Substitutions in a minibinder against a DUF2524 domain-containing protein

Target, a DUF2524 domain-containing protein: MATRQSIDEFIQKSTETLEFANEQFDLSSRQEHYNEEEFSKAQLMLENTVNELEKLKDVANDQQRERLDRARVQIQSLQNQMILGISYDNE

Starting minibinder, 69 residues: MSIIERILRAIRRRARAKGQKRFRFLLGIAAIIAELFDDDDPRFERWFERVAERNPDAREVLEEVRREQ

Predicted starting complex, target first:
């Protein structure tokens, strides 16, 4: 069973990643301060977050594992949105 | 309704109605964090407040949720 402390540690590590990714997505959407290197770093950091989430699943109970699986799918969707968002700029 | 659900609902409403790419991305992020917290955990709102300090879309959401009280 993943402990509340283990979840807290993952959340703390992940919030900077998610905030950075959101900032890079926002910049790419406006193209005013876009930095391709930082955008690619954000995508790599999201991939590392998925890897850490998979480790946390190893100690999760069934309910926690389902929530973590949904989170993983959503992180991968964010990675895709970053790619498609560059392509879907007309909204 | 919990603060988490109110925030997610407000983002979802905007993701449907406005220039939606950024709100759909914000919804994805908030939903990920919400999956990691228990429903009554106050840390979600504290996290979202930090996001709102740097993200005008999140700030707009937070202001709406607080007005609904």

The site is a helical surface where target residues Phe10, Ile11, Leu18, Phe25, Ile75, Leu78 and Met82 form a hydrophobic strip bordered by charges. Binder helix 2 covers the strip with Phe25, Ile29, Ile32, Ile33 and Leu36, while helix 3 offers arginines to the acidic border. Below, target residues are labelled as such, and all others belong to the binder.

All structures and effects on binding come from computation rather than experiment. Each design is made from, and compared with, the template, meaning the best design so far.

The first design combines I29R and R50K, and it is predicted to be a far looser binder than the starting template. Ile29 rests against target Leu18, Asn22 and Leu78, and Arg50 in helix 3 pairs with target Glu19. The variant cannot be placed reliably. Burying a charge between leucines is a likely cause, although neither substitution is tested alone.

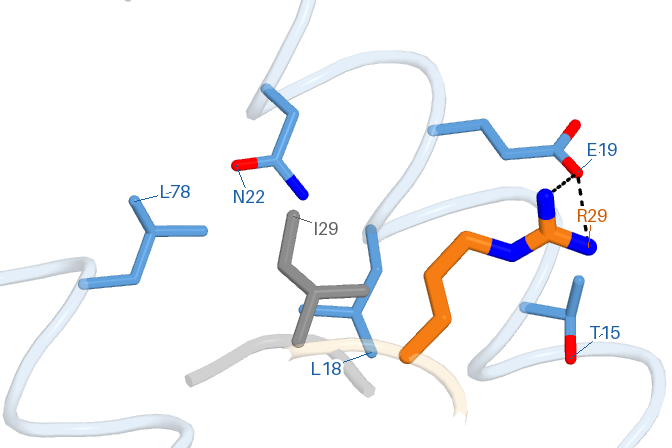
I29R, with the old side chain in gray, the new one in orange and target residues, including Leu18, Asn22 and Leu78, in blue. Throughout, dashed lines are the polar contacts of just the one model drawn; the text counts only contacts that most of the models share.

In the Q20R/G28Y variant, predicted recognition of the target is poorer than in the template. Loop residue Gln20 has no lasting partner, and Gly28 in helix 2 only grazes target Gln74 and Leu78. No dependable binding mode emerges, perhaps because a tyrosine ring needs more room than glycine leaves.

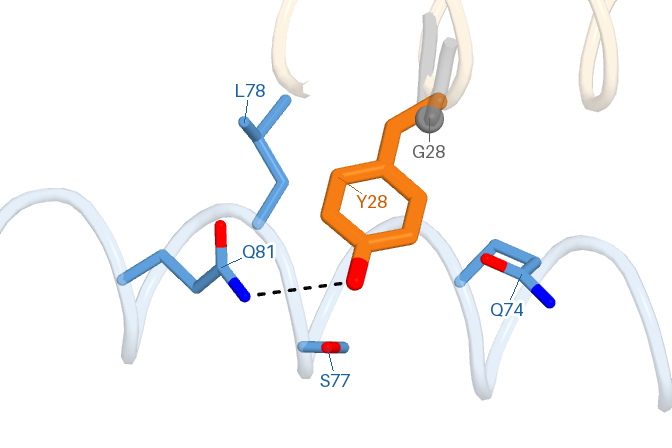
G28Y with target Gln74, Ser77, Leu78 and Gln81.

Here A31L and I33V, both in helix 2, are examined, and modelled binding is greatly enhanced. Position 31 remains marginal to target Gln74, whereas position 33 exchanges target Leu18 for target Thr15. Leu36 gains a backbone hydrogen bond to target Arg67, although Ile32 loses one to target Gln74 and Arg24 loses its salt bridge with target Glu91. The shorter valine may let the helix settle differently, but its contribution is not isolated. Both substitutions enter the template.

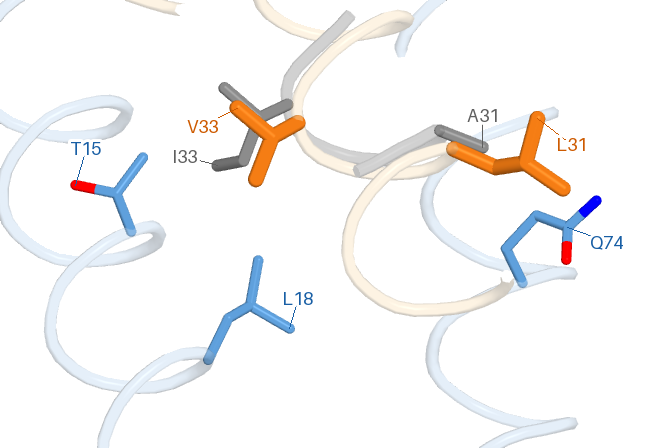
I33V and A31L with target Thr15, Leu18 and Gln74.

Computed affinity following I29A and R50T decreases relative to the template. Alanine scarcely reaches target Leu18 and Leu78, which isoleucine covers, and Thr50 replaces the salt bridge to target Glu19 with a hydrogen bond. Lys21 and Arg22 also lose contacts. An underfilled hydrophobic centre may be responsible.

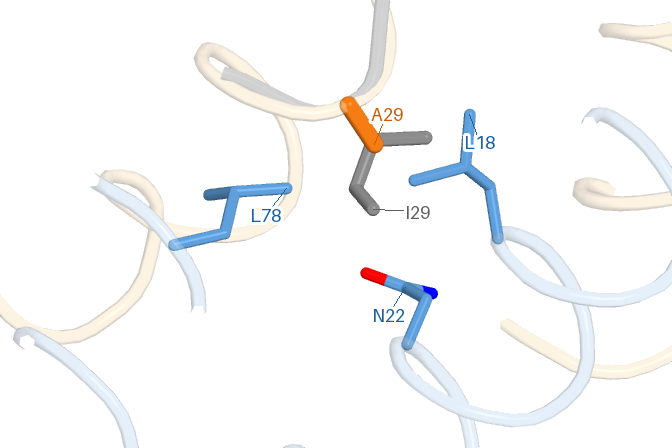
I29A with target Leu18, Asn22 and Leu78.

The L26I variant's predicted binding falls far below the template's. Either side chain at this helix 2 position only brushes target Asn22, so direct contacts do not explain the result. Arg22 loses its packing against target Ser29 and Arg30, and Leu36 its bond to target Arg67, suggesting that branching near the backbone disturbs the seating of the helix.

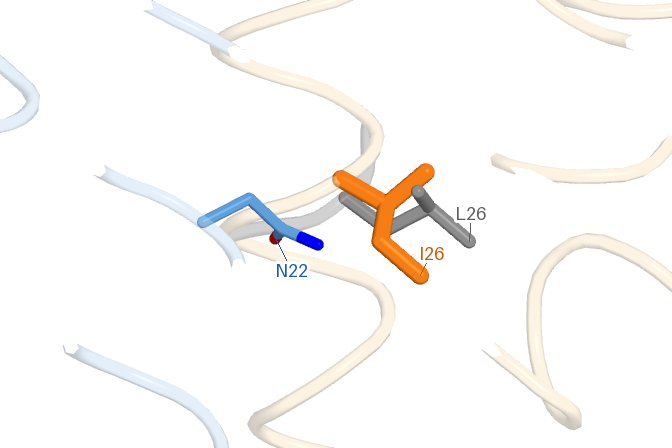
L26I with target Asn22.

Set against the template, the R22A variant is expected to bind more weakly. Arg22, early in helix 2, forms a salt bridge with target Asp26 and lies along target Ser29 and Arg30, despite the latter's like charge. Alanine merely skims target Phe25, and hydrogen bonds from Leu36 and Trp47 also disappear. These losses apparently outweigh any relief of repulsion.

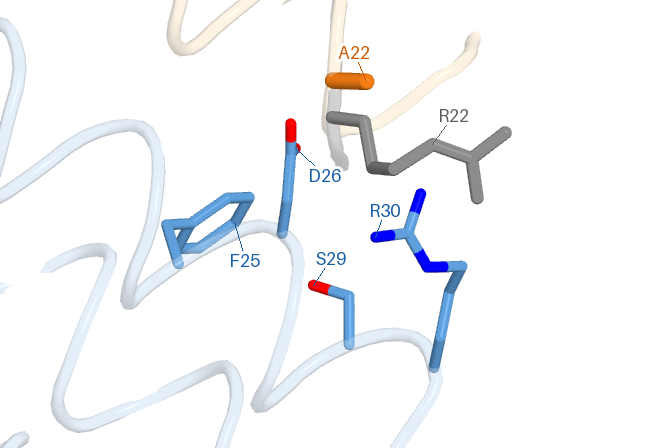
R22A with target Phe25, Asp26, Ser29 and Arg30.

The next design carries I29V, and it is predicted to be a tighter binder than the template. Valine keeps target Leu18 and Leu78 but releases the polar target Asn22. It plausibly fills the hydrophobic space with less crowding, enough to offset contacts lost by Arg43 and Trp47. This design becomes the template.

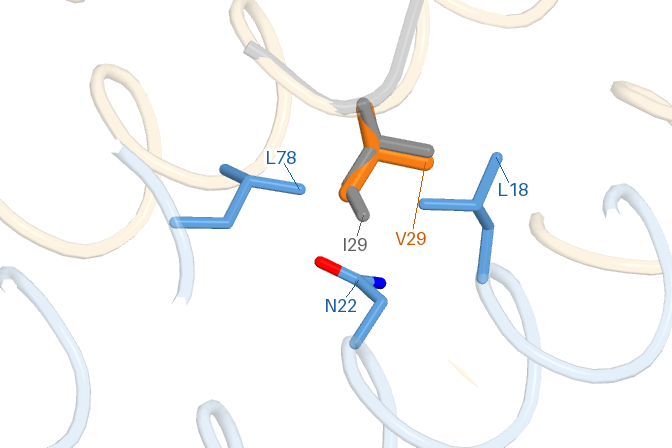
I29V with target Leu18, Asn22 and Leu78.

In the R24F/F25Y/G28P variant, modelled recognition is far poorer than in the template. Phe25 normally sits among target Ala21, Asn22, Phe25, Leu78, Gln81 and Met82, while Arg24 and Gly28 make only glancing contact. The variant has no reliable placement. Proline could disrupt helix 2, and the tyrosine hydroxyl could be costly to bury, but the effects cannot be separated.

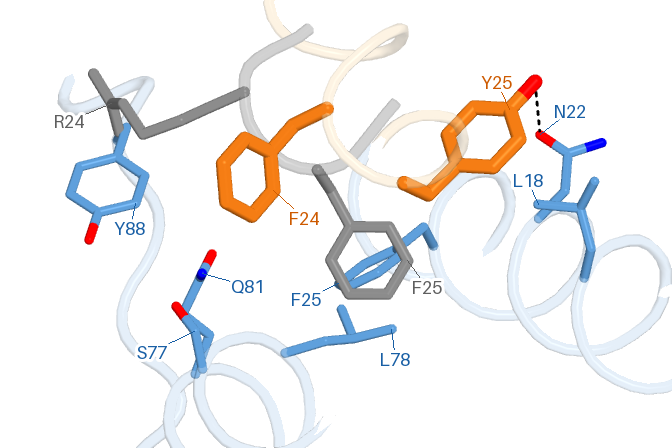
F25Y and R24F with target residues including Asn22, Phe25, Leu78 and Gln81.

Here L31I and E35L are examined, and predicted binding is sharply diminished. Leu31 hardly meets target Gln74, whereas Glu35, late in helix 2, forms a salt bridge with target Arg70 and a backbone hydrogen bond with target Arg67. The new contacts are uncertain, but removing an acid beside these arginines is a plausible penalty.

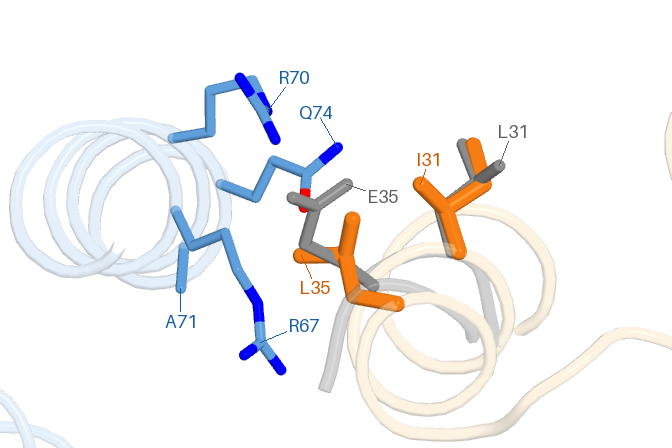
E35L and L31I, laid onto the earlier design's pose, with target Arg67, Arg70, Ala71 and Gln74.

Following L31A, F37M and V51I, computed affinity increases greatly over the template. In the loop after helix 2, Phe37 contacts target Ile11 and Thr15; methionine keeps the former and adds a backbone hydrogen bond to target Arg67. Positions 31 and 51, the latter in helix 3, stay peripheral. Leu36 trades target Ile11 for target Ala71, Arg43 regains a salt bridge with target Asp8, and Trp47 bonds to the backbone of target Thr15. Flexible methionine may fit more easily than a rigid ring, although the credit cannot be assigned. All three substitutions are carried forward.

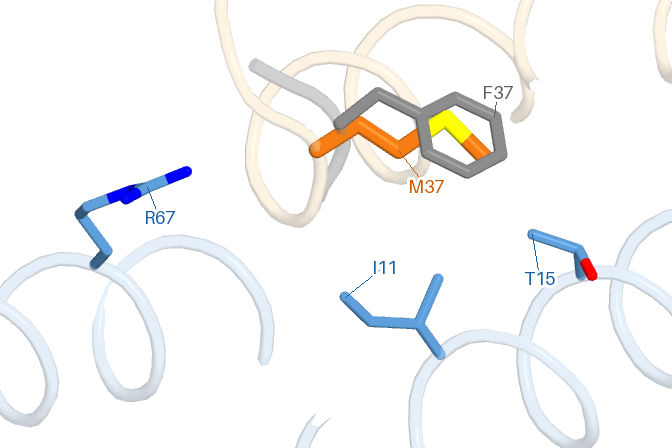
F37M with target Ile11, Thr15 and Arg67.

The E35A/I51V variant underperforms the template in predicted binding. Ala35 gives up glutamate's packing against target Arg70 and the backbone bond to target Arg67, and Lys21 loses its bond to the backbone of target Gly85. Position 51 still only grazes target Glu19 and Asn22. The contacts point to position 35, without excluding a cost from I51V.

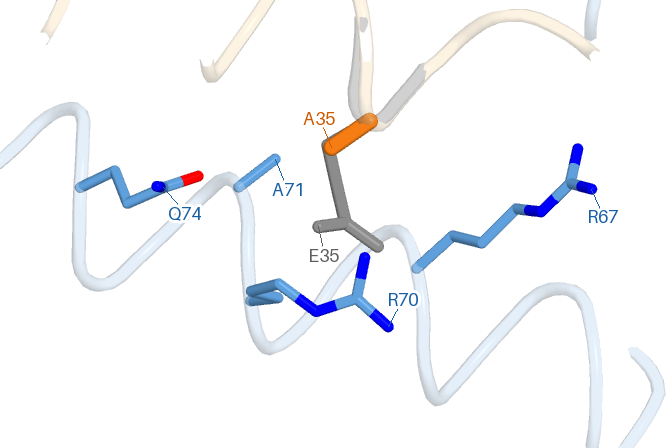
E35A with target Arg67, Arg70, Ala71 and Gln74.

Compared with the template, the F25Y/E35D/W47N variant is expected to bind far more weakly. It adds a hydroxyl in the largely nonpolar pocket around Phe25, shortens the acid lying against target Arg70, and removes the helix 3 indole that covers target Thr15. Any of these could contribute, and no trustworthy arrangement of the complex is available to distinguish them.

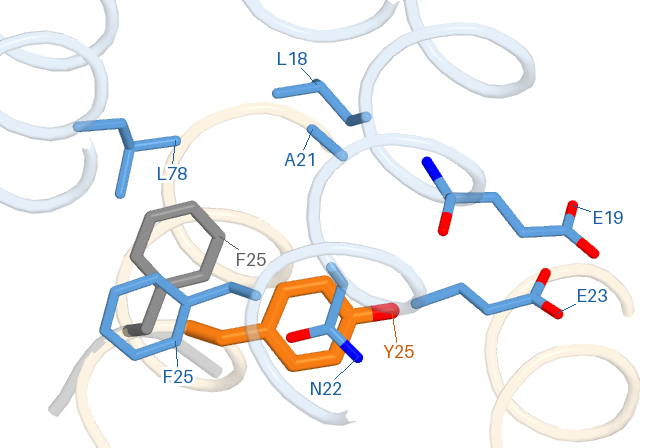
F25Y, laid onto the earlier design's pose, with target residues including Ala21, Asn22, Phe25 and Leu78.

A design bearing I7V, E35L and N55D is predicted to be a far looser binder than the template. Position 7 in helix 1 stays out of the interface, Leu35 retains glutamate's contacts with target Arg67 and Arg70, and loop residue 55 turns a slight contact with target Asn22 into a hydrogen bond. However, Lys21 leaves target Phe25, and Arg54 loses its salt bridge with target Glu23. Charge may matter, since an acid is removed near target arginines and another is added near target Asp26.

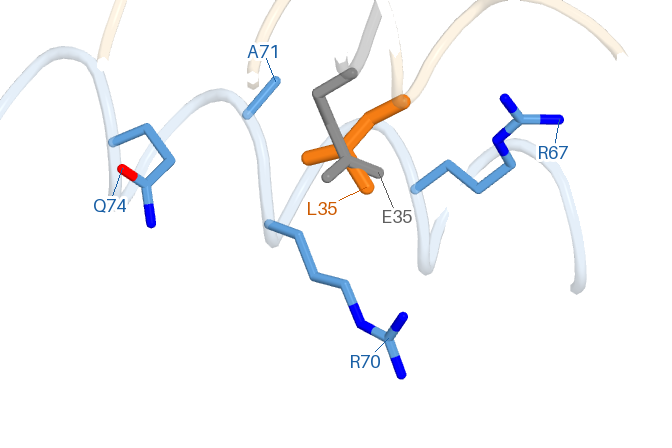
E35L with target Arg67, Arg70, Ala71 and Gln74.

In the R50S variant, modelled recognition is about equal to that of the template, which is retained. A hydrogen bond replaces the salt bridge to target Glu19, and Lys21 loses its bond to target Gly85. A neutral polar side chain appears sufficient here, which suggests that position 29 drives the earlier losses involving R50K and R50T.

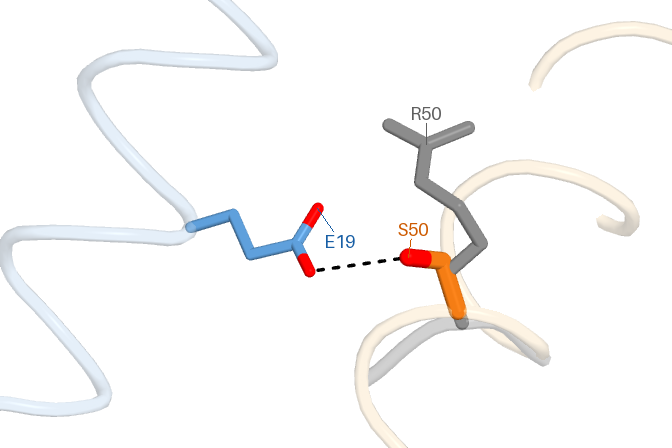
R50S with target Glu19.

Here F25A is examined, and predicted binding is greatly diminished. Of the pocket occupied by the ring, alanine reaches only target Phe25, with which Lys21 also loses contact. This single substitution supports a role for the binder's Phe25 as a hydrophobic anchor.

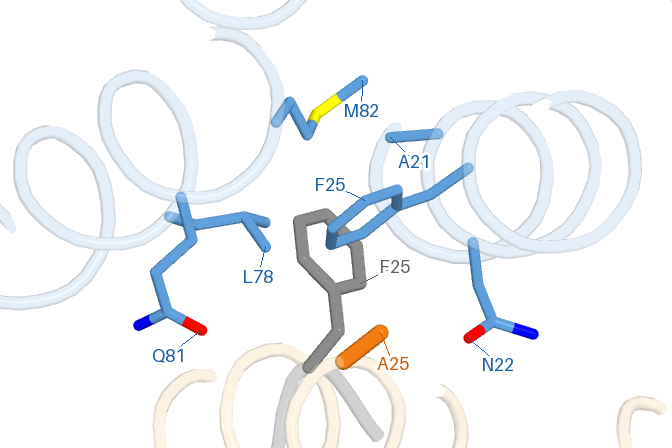
F25A with target Ala21, Asn22, Phe25, Leu78, Gln81 and Met82.

Computed affinity following R22S and W47F is roughly maintained, and the template stays unchanged. Ser22 forfeits the salt bridge with target Asp26. Phe47 cannot donate tryptophan's hydrogen bond but lies against target Thr15 and Glu19. Leu36 recovers target Ile11, while Lys21 and Val33 lose contacts. Given the R22A result, either serine is better tolerated than alanine or W47F compensates.

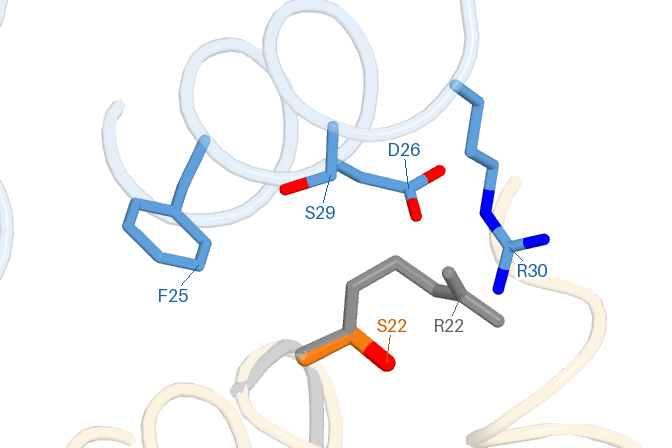
R22S with target Phe25, Asp26, Ser29 and Arg30.

The L26N variant's predicted binding falls far short of the template's. Asparagine, like leucine, only brushes target Asn22, and the lost bond between Lys21 and target Gly85 seems too small to explain the effect. Together with L26I, this suggests that leucine's shape and hydrophobicity support the binder's own fold.

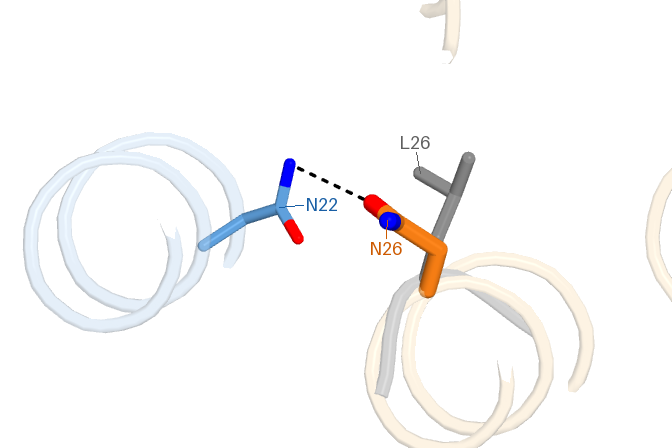
L26N with target Asn22.

The best design carries I29V, I33V, F37M and V51I, with position 31 returned to alanine. Its interface is modelled with confidence, and it is predicted to bind far better than the starting minibinder.

Final sequence: MSIIERILRAIRRRARAKGQKRFRFLLGVAAIVAELMDDDDPRFERWFERIAERNPDAREVLEEVRREQ

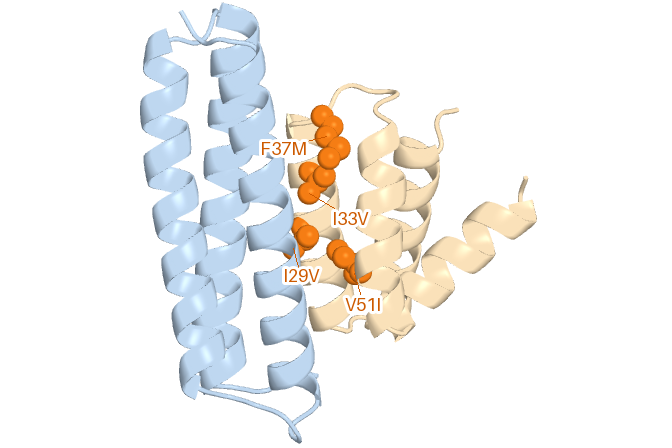
The final complex, with the target in pale blue, the binder in pale orange and side chains that differ from the start as orange spheres.

The predictions favor a binder whose helix 2 matches the target's hydrophobic strip in size as well as chemistry. Phe25 fills the pocket beside target Leu78 and Met82, valine suits position 29 better than isoleucine, and Ile32 and Leu36, neither of them varied, continue the nonpolar face. Val33, Met37 and Ile51 are favored as parts of combinations. Leucine is preferred at position 26 despite its slight contact with the target.

At the borders, the predictions favor Glu35 beside target Arg67 and Arg70, although it is never changed alone, and arginine over alanine at position 22. Asp38, Arg43 and Arg54 supply complementary charges, position 50 tolerates serine, and position 47 accepts phenylalanine, at least alongside R22S. The clearest changes to avoid are removing the Phe25 ring and replacing Leu26. Combined substitutions also argue against tyrosine at 25, tyrosine or proline at 28, and arginine or alanine at 29.